# Nanobody substitutions against a Lewinellaceae arabinanase-domain protein

The target was a Lewinellaceae protein annotated as containing an extracellular endo-alpha-(1->5)-L-arabinanase C-terminal domain, and the sequence used may be only one domain of it.

Target sequence: MKIAKNLMIALLISAAFAACKKDDGPGVKSIEGVWVGKWGDGSDEPSYYYKLQVKKGGELVRWDEDGDVIATGTWSLDGINFEGSYTMNNGYSFSVKALFSDIAGELTGTWGEGDSYANGGTFDLKKQ

The site combined strands rich in aromatic and nonpolar residues (Trp39, Tyr48, Tyr49, Ile70, Met88, Tyr92, Phe94, Trp111) with an acidic loop (Asp64, Glu65, Asp66, Asp68). The binder was a 124-residue nanobody, numbered sequentially along its chain.

Starting sequence: DVQLVESGGGLVHPGGSLRLSCAASGRTFRIFATGWFRQAPGKDREFVAAIKVFTGKTYYADSVQGRFTISRDNDKNSVYLQMNSLKPEDTAVYYCAASLYDASSFGEEYFQYWGRGTQVTVSS

Computed backbone of the complex, before any changes:
Amino acid sequence: MKIAKNLMIALLISAAFAACKKDDGPGVKSIEGVWVGKWGDGSDEPSYYYKLQVKKGGELVRWDEDGDVIATGTWSLDGINFEGSYTMNNGYSFSVKALFSDIAGELTGTWGEGDSYANGGTFDLKKQ
Amino acid sequence: DVQLVESGGGLVHPGGSLRLSCAASGRTFRIFATGWFRQAPGKDREFVAAIKVFTGKTYYADSVQGRFTISRDNDKNSVYLQMNSLKPEDTAVYYCAASLYDASSFGEEYFQYWGRGTQVTVSS
């Protein structure tokens, strides 16, 4: 019973993410594209190169500065609240949450290892 | 919060080989490149080789190209430097270093974490 309930909760969470992908309002279209900026470690000001491609259909791709894909994952947007997760080519995974400013073309938020949004640091991205 | 420990240094005759190892521990999930620098007595520390963690691309200083090979074992968070055809000019302290940058620039200012170094001596 407990195992079946936990499986149902996991399936509902996955379905919720898929449902969020189907919200095609103007903000969702505005967020799609290439975002470049910097990530920071802990409380340090963001200083390390960071590039995300936010794709239609909820796909998230991370690129290195050489132009190689180094991670793939998923994103969702709920109002101005952006969330994403992706897995690096070596199997490490990360999660991000950010505030989306359509007018400024900015994503400003936090990142973490695995399912955390908080044990890593901050980031700022600008739409290209 | 990242610690790097080098091993495998020693004394070898010209033309010989050595294999250096660098084991990383701590918050290694943030490391985008690992590499080797070296410093001979009286000289500035210089880049030797690097490997990008997530693509496996490798980079070498001209002075070691074709003689040295860098490789990575992701499961052990370890990087290796196979040094073949060693010359007296390769005598130096070799430092393992790790970068949070996902760029292909390998000046020492791009590396945030450093090992204590391991001595390599190439002598008759």
């Amino acid at each position: 019973m407990k195992i079946a309930k936990n499986l149902m909760i996991a399936l509902l969470i996955s379905a919720a993410f898929a449902a969020c992908k189907k919200d095609d309002g103007p903000g969702v279209k505005s967020i799609e594209g290439v975002w470049v900026g910097k990530w920071g470690d802990g409380s340090d000001e963001p200083s390390y190169y960071y590039k995300l491609q936010v794709k239609k259909g909820g796909e998230l791709v991370r690129w290195d500065e050489d132009g190689d894909v180094i991670a793939t994952g998923t994103w969702s947007l709920d109002g101005i609240n952006f969330e994403g997760s992706y897995t690096m080519n070596n199997g490490y995974s990360f999660s991000v949450k950010a505030l989306f400013s359509d007018i400024a073309g900015e994503l400003t938020g936090t990142w973490g290892e695995g399912d955390s949004y908080a044990n890593g640091g901050t980031f700022d991205l600008k739409k290209q | 919060d990242v610690q790097l420990v080098e091993s495998g240094g020693g004394l070898v005759h010209p033309g010989g080989s050595l294999r250096l190892s660098c084991a990383a521990s701590g918050r290694t999930f943030r490391i985008f490149a690992t590499g080797w620098f070296r410093q001979a007595p009286g000289k500035d520390r210089e880049f030797v080789a690097a490997i990008k963690v997530f693509t496996g691309k490798t980079y070498y200083a001209d002075s070691v190209q074709g003689r040295f090979t860098i490789s990575r074992d992701n499961d052990k968070n370890s990087v290796y430097l196979q040094m073949n055809s060693l010359k007296p000019e390769d005598t130096a302290v070799y430092y393992c270093a790790a970068s949070l940058y996902d760029a292909s620039s390998f000046g020492e200012e791009y590396f945030q974490y450093w090992g204590r170094g391991t001595q390599v001596t190439v002598s008759s």

All structures and binding outcomes were computed, and none was measured. Each design was built on the running best and compared with it.

## Design 1: Y101L

With Y101L in CDR3, predicted binding was reduced. Leucine lay against the target's Tyr48 as tyrosine had, but the binder's Arg30, Phe32 and Leu100 each lost some packing. The shorter side chain may have supported the surrounding interface less well.

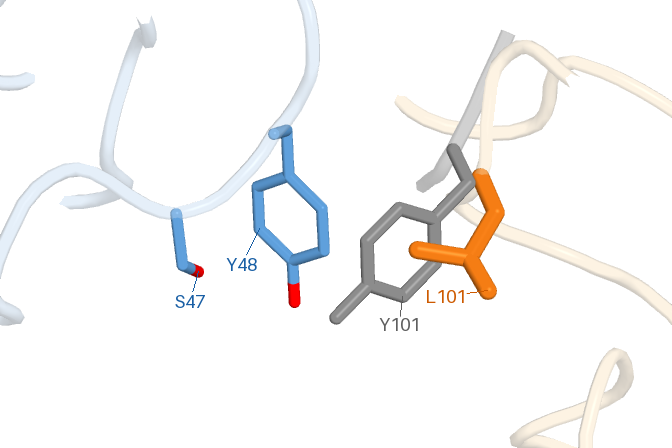
Y101L beside the target's Ser47 and Tyr48, with the old side chain gray, the new one orange and target residues blue. In every panel, a dashed line is a polar contact in that particular model; the text goes by what most predictions agree on, which may be fewer bonds.

## Design 2: Q112M

Q112M, in CDR3, was predicted to strengthen binding and became the running best. Both side chains rested on the target's Tyr48, and the binder's Ala103 lost its packing with Glu65. Methionine may have suited the aromatic ring better than glutamine, although the contacts showed no clear gain.

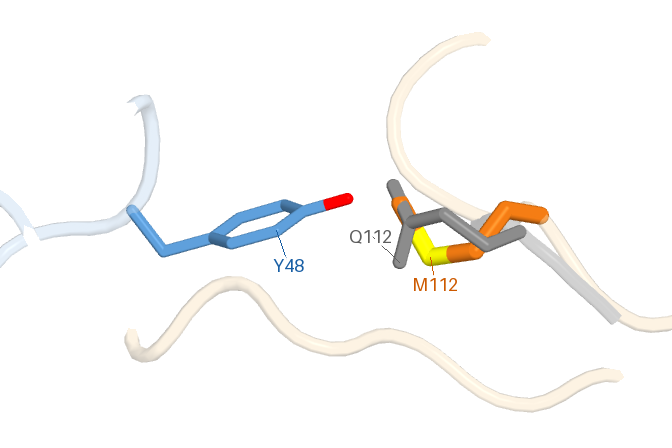
Q112M with the target's Tyr48.

## Design 3: S104N

The CDR3 substitution S104N ranked lower. Asparagine kept serine's hydrogen bond to the target's Asp66, but the binder's Asp102 lost its bond to the backbone of Glu65. The larger side chain may have shifted CDR3 along the acidic loop.

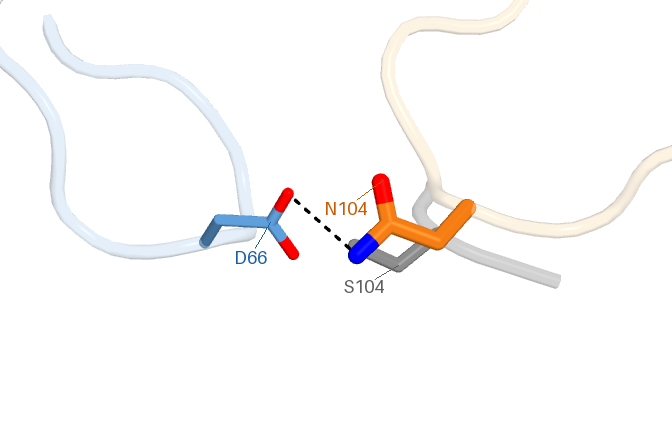
S104N with the target's Asp66.

## Design 4: Y101S, S104G

Combining Y101S and S104G in CDR3 gave a design expected to be a weaker binder. Ser101 only grazed the target's Tyr48, where tyrosine had been in close contact, and Gly104 lacked the hydroxyl that had bonded to Asp66. Either loss could have been responsible.

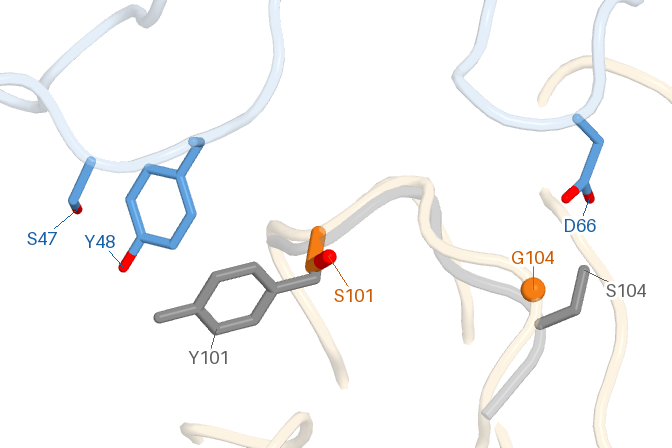
Y101S and S104G near the target's Ser47, Tyr48 and Asp66.

## Design 5: D102R

D102R, in CDR3, was predicted to weaken binding greatly. Aspartate had fitted against the target's Tyr49, Asp64 and Glu65 and bonded to the Glu65 backbone, despite the nearby negative charge. Arginine instead bonded to the Tyr49 backbone and approached the target's Arg62, while the binder's Arg30 and Phe32 lost packing with Trp39. Its length and repulsion from Arg62 probably outweighed any attraction to the acidic loop.

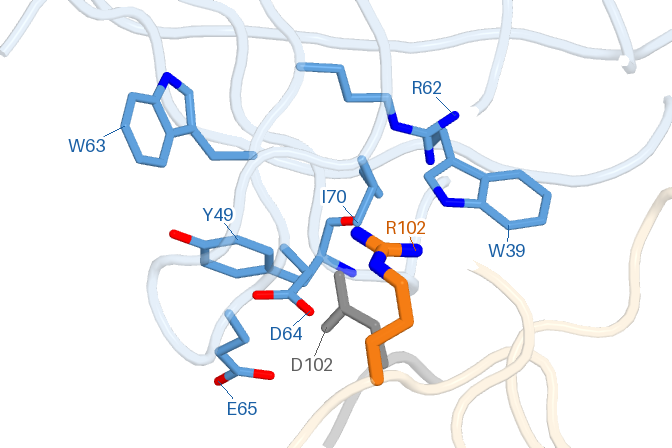
D102R among the target's Tyr49, Arg62, Asp64, Glu65 and their neighbors.

## Design 6: F29D

With F29D in CDR1, predicted binding was sharply reduced. Phenylalanine had nestled among the target's Tyr92, Phe94, Trp111 and Glu113. Aspartate held only Tyr92, adding a hydrogen bond there, and placed its charge near Glu113. The binder's Arg27 also lost its salt bridge to Asp41. This aromatic patch appeared to need nonpolar bulk.

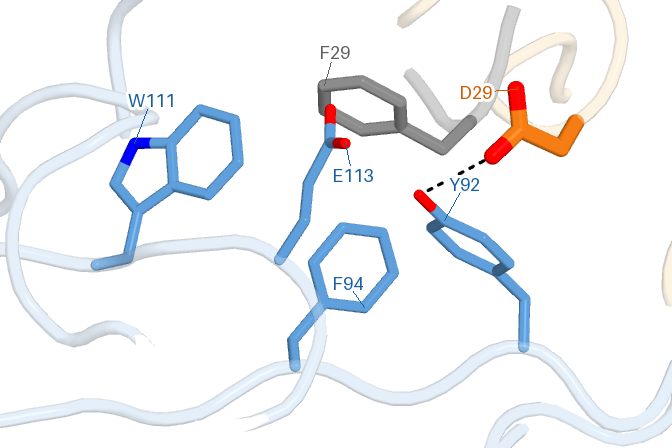
F29D with the target's Tyr92, Phe94, Trp111 and Glu113.

## Design 7: F29Y, R30I, F54Y, M112N

Together, F29Y, R30I, F54Y and M112N improved predicted binding, and all were carried forward. In CDR1, Tyr29 preserved the aromatic contacts, while Ile30 gave up arginine's packing and its salt bridge to the target's Asp41. In CDR2, Tyr54 retained contact with the target's Ile70, Met88 and Asn90, kept the backbone bond to Asn89, and also reached Tyr92. Asn112 exchanged packing on Tyr48 for a hydrogen bond. The new contacts plausibly helped, but no substitution could be credited individually.

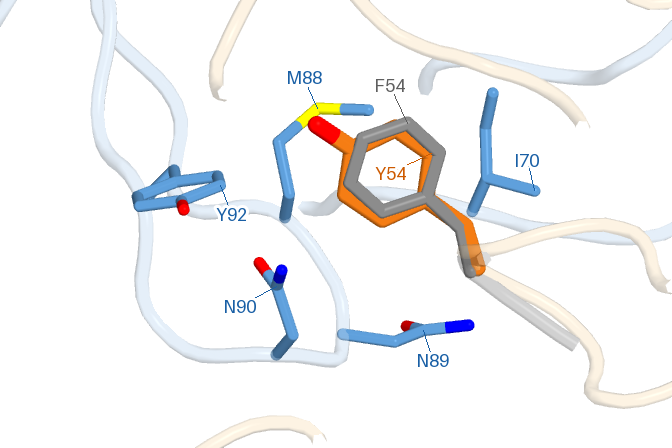
F54Y with the target's Ile70, Met88, Asn89, Asn90 and Tyr92.

## Design 8: Y101W, D102R

The CDR3 pair Y101W and D102R ranked far lower. Tryptophan, despite its larger ring, only brushed the target's Tyr48, and arginine lost aspartate's close fit with Tyr49 and Asp64. Given Design 5, D102R might have been enough to explain the drop.

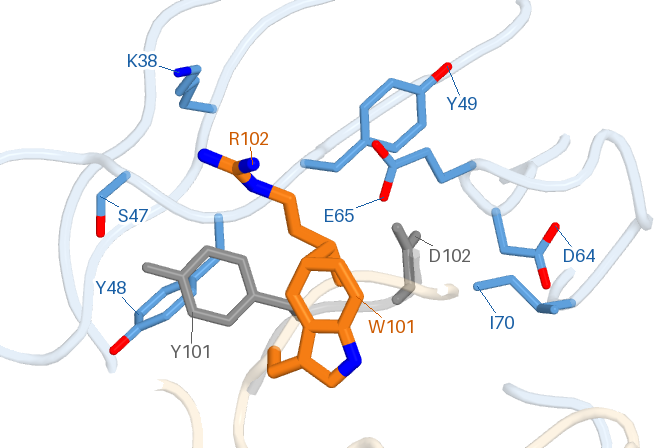
Y101W and D102R near the target's Tyr48, Tyr49, Asp64 and Glu65.

## Design 9: R27Q, Y59E

R27Q in CDR1 and Y59E in CDR2 left predicted binding essentially unchanged, and neither was kept. Gln27 lost the salt bridge to the target's Asp41, and Glu59 made no lasting contact where tyrosine had hydrogen-bonded to Asp66. Both interactions seemed dispensable, perhaps because water competes well for such polar groups.

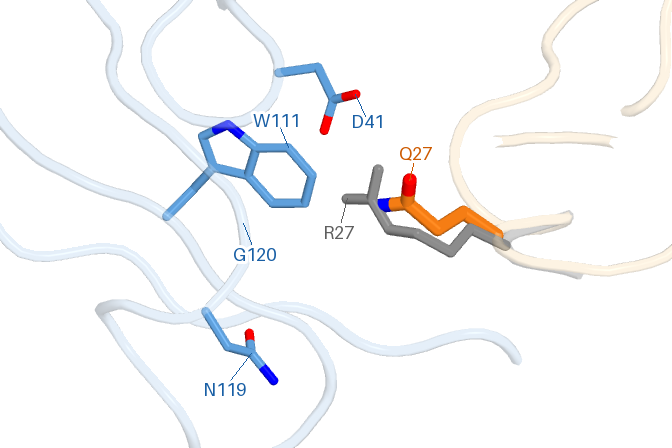
R27Q near the target's Asp41, Trp111, Asn119 and Gly120.

## Design 10: T28V, Y54Q, T55R, N112T

A design carrying T28V, Y54Q, T55R and N112T was expected to be a weaker binder. Val28 and Thr112 lost hydrogen bonds to the target's Tyr92 and Tyr48, respectively. Gln54 added hydrogen bonds around Asn89 and Asn90 but no longer reached Tyr92. Arg55 leaned on Asp68 as threonine had, while the binder's Lys57 lost its salt bridge there. The added polar contacts apparently did not offset these losses.

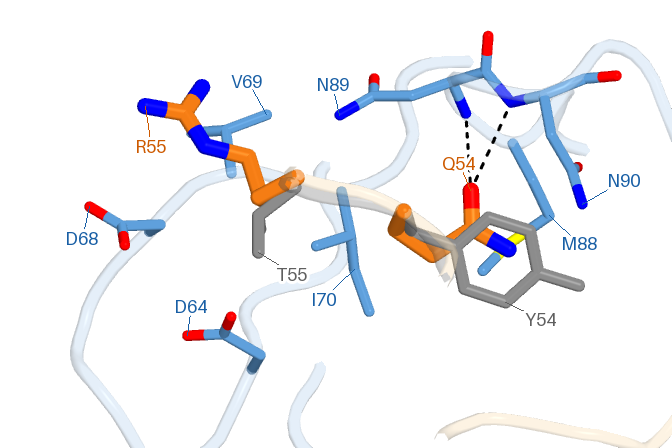
Y54Q and T55R near the target's Asp68, Ile70, Met88, Asn89 and Asn90.

## Design 11: R27Y, Y29I, Y101R, D102S

With R27Y, Y29I, Y101R and D102S, predicted binding stayed about level, and the running best was retained. Tyr27 traded the salt bridge for packing against the target's Asp41. Ile29 covered the aromatic patch except for Trp111, and Arg101 still lay along Tyr48. Ser102 lost Tyr49 but bonded to the Glu65 backbone without an unfavorable charge. Each replacement preserved part of its predecessor's role, though gains and losses may have canceled.

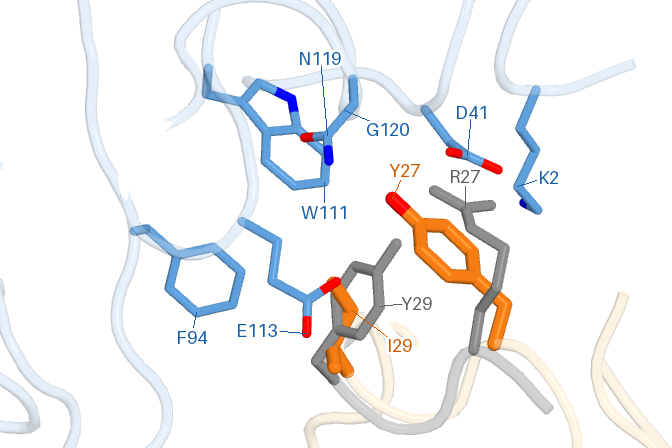
R27Y and Y29I near the target's Asp41, Phe94, Trp111 and Glu113.

## Design 12: F32H, G56D

F32H in CDR1 and G56D in CDR2 were predicted to strengthen binding, giving a new running best. Histidine largely gave up phenylalanine's contacts with the target's Trp39, Arg62, Ile70 and Met88, and position 56 had no stable contact before or after. However, the binder's framework residue Asn74 gained hydrogen bonds to the side chain and backbone of the target's Asn90. A small repositioning may have helped, since the substituted residues' own contacts did not explain the gain.

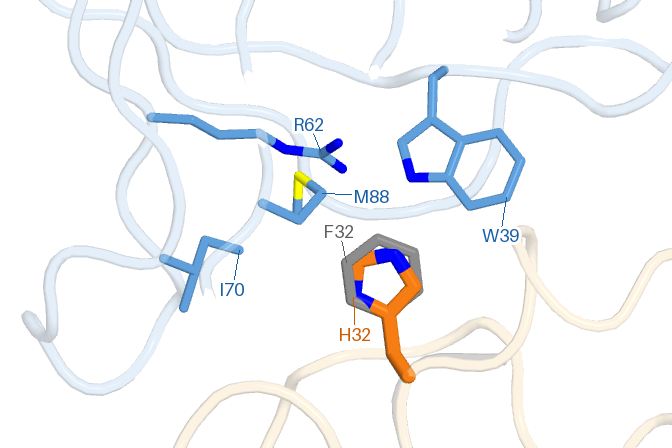
F32H with the target's Trp39, Arg62, Ile70 and Met88.

## Design 13: R27N, L100F, S104N, N112S

Predicted binding was greatly reduced by R27N, L100F, S104N and N112S together. Asn27 lost the salt bridge to the target's Asp41, and Asn104 and Ser112 lost hydrogen bonds to Asp66 and Tyr48, respectively. Phe100 kept leucine's contacts with Trp39 and Tyr48. As in Design 3, the binder's Asp102 lost its bond to the Glu65 backbone, suggesting that S104N contributed.

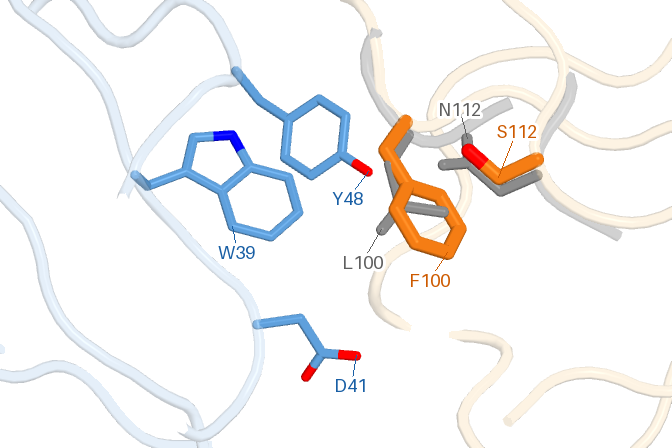
L100F and N112S near the target's Trp39, Asp41 and Tyr48.

## Design 14: S104G

S104G alone ranked about the same and was not kept. Glycine lost the hydrogen bond to the target's Asp66, so small size seemed to matter more here than that bond. This pointed to Y101S as the likelier cause of the decline in Design 4, although the backgrounds differed.

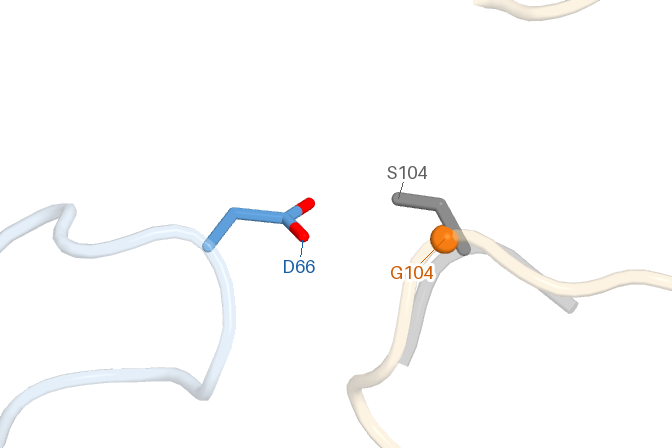
S104G with the target's Asp66.

## Design 15: L100G

The CDR3 substitution L100G was predicted to weaken binding. Glycine scarcely reached the target's Trp39 and Tyr48, both of which leucine had contacted, and the binder's Asp102 lost its packing with Tyr49. New backbone-directed hydrogen bonds from the binder's Arg27 to Asn119 and Gly120 did not compensate. Removing the side chain probably left a gap and loosened the loop.

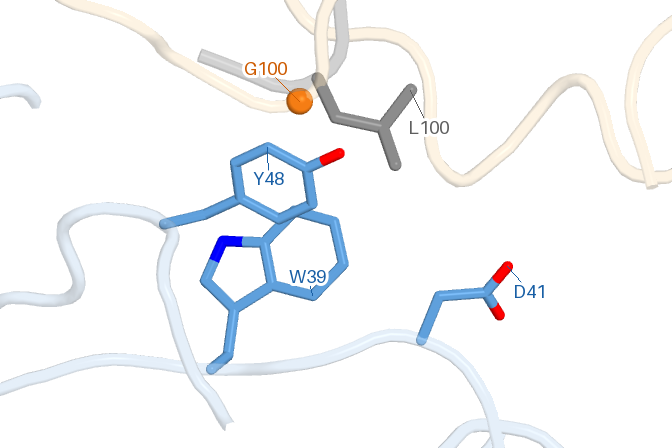
L100G with the target's Trp39, Asp41 and Tyr48.

## Design 16: Y54L, Y101T, A103R, N112D

The combination of Y54L, Y101T, A103R and N112D ranked lower. Leu54 no longer reached the target's Tyr92, and Thr101 fell away from Tyr48. Arg103, like alanine, only skimmed Glu65, while Asp112 kept the hydrogen bond to Tyr48 and added packing. The binder's Asn74 also loosened its hold on Asn90. The loss of both tyrosine rings was a plausible but unisolated cause.

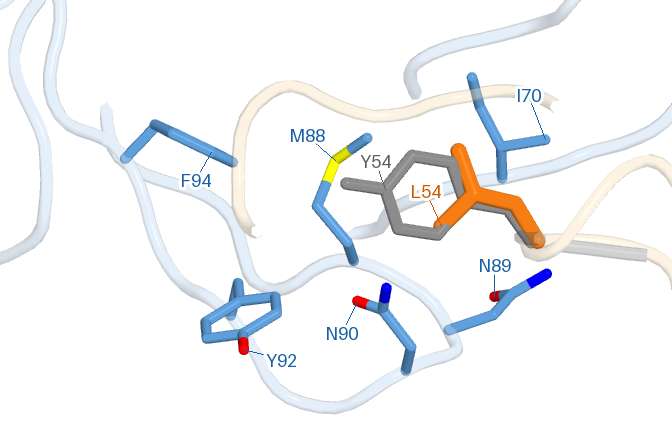
Y54L near the target's Ile70, Met88, Asn90 and Tyr92.

## The best design and what the predictions favored

Design 12 was the best overall. It carried F29Y, R30I, F32H, F54Y, G56D and Q112N, had a confidently modelled interface, and was expected to be a much stronger binder than the start.

Final sequence: DVQLVESGGGLVHPGGSLRLSCAASGRTYIIHATGWFRQAPGKDREFVAAIKVYTDKTYYADSVQGRFTISRDNDKNSVYLQMNSLKPEDTAVYYCAASLYDASSFGEEYFNYWGRGTQVTVSS

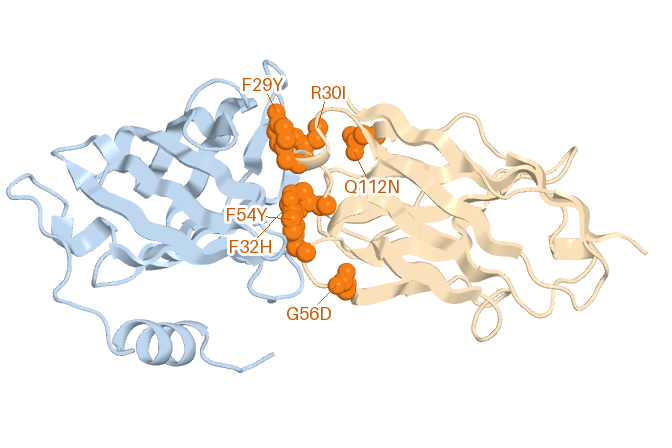
The final complex, with the target pale blue, the binder pale orange and side chains that differ from the start as orange spheres.

The predictions favored covering the target's aromatic surfaces. Binder position 29 suited an aromatic or bulky nonpolar residue against Tyr92 and Phe94. Leu100 bridged Trp39 and Tyr48, and position 101 suited a side chain that lay along Tyr48, either tyrosine or, in one combination, arginine. Tyr54 reaching Tyr92 and Asn112 bonding to Tyr48 were also favored, though only tested alongside other substitutions.

At the acidic loop, the predictions favored compact residues: aspartate or possibly serine at 102, and serine or glycine at 104. The binder's Lys52 and Lys57 supplied salt bridges there but were never varied, whereas the salt bridges to Asp41 appeared dispensable. The choices to avoid were aspartate at 29, glycine at 100, leucine or small residues at 101, arginine at 102 and asparagine at 104.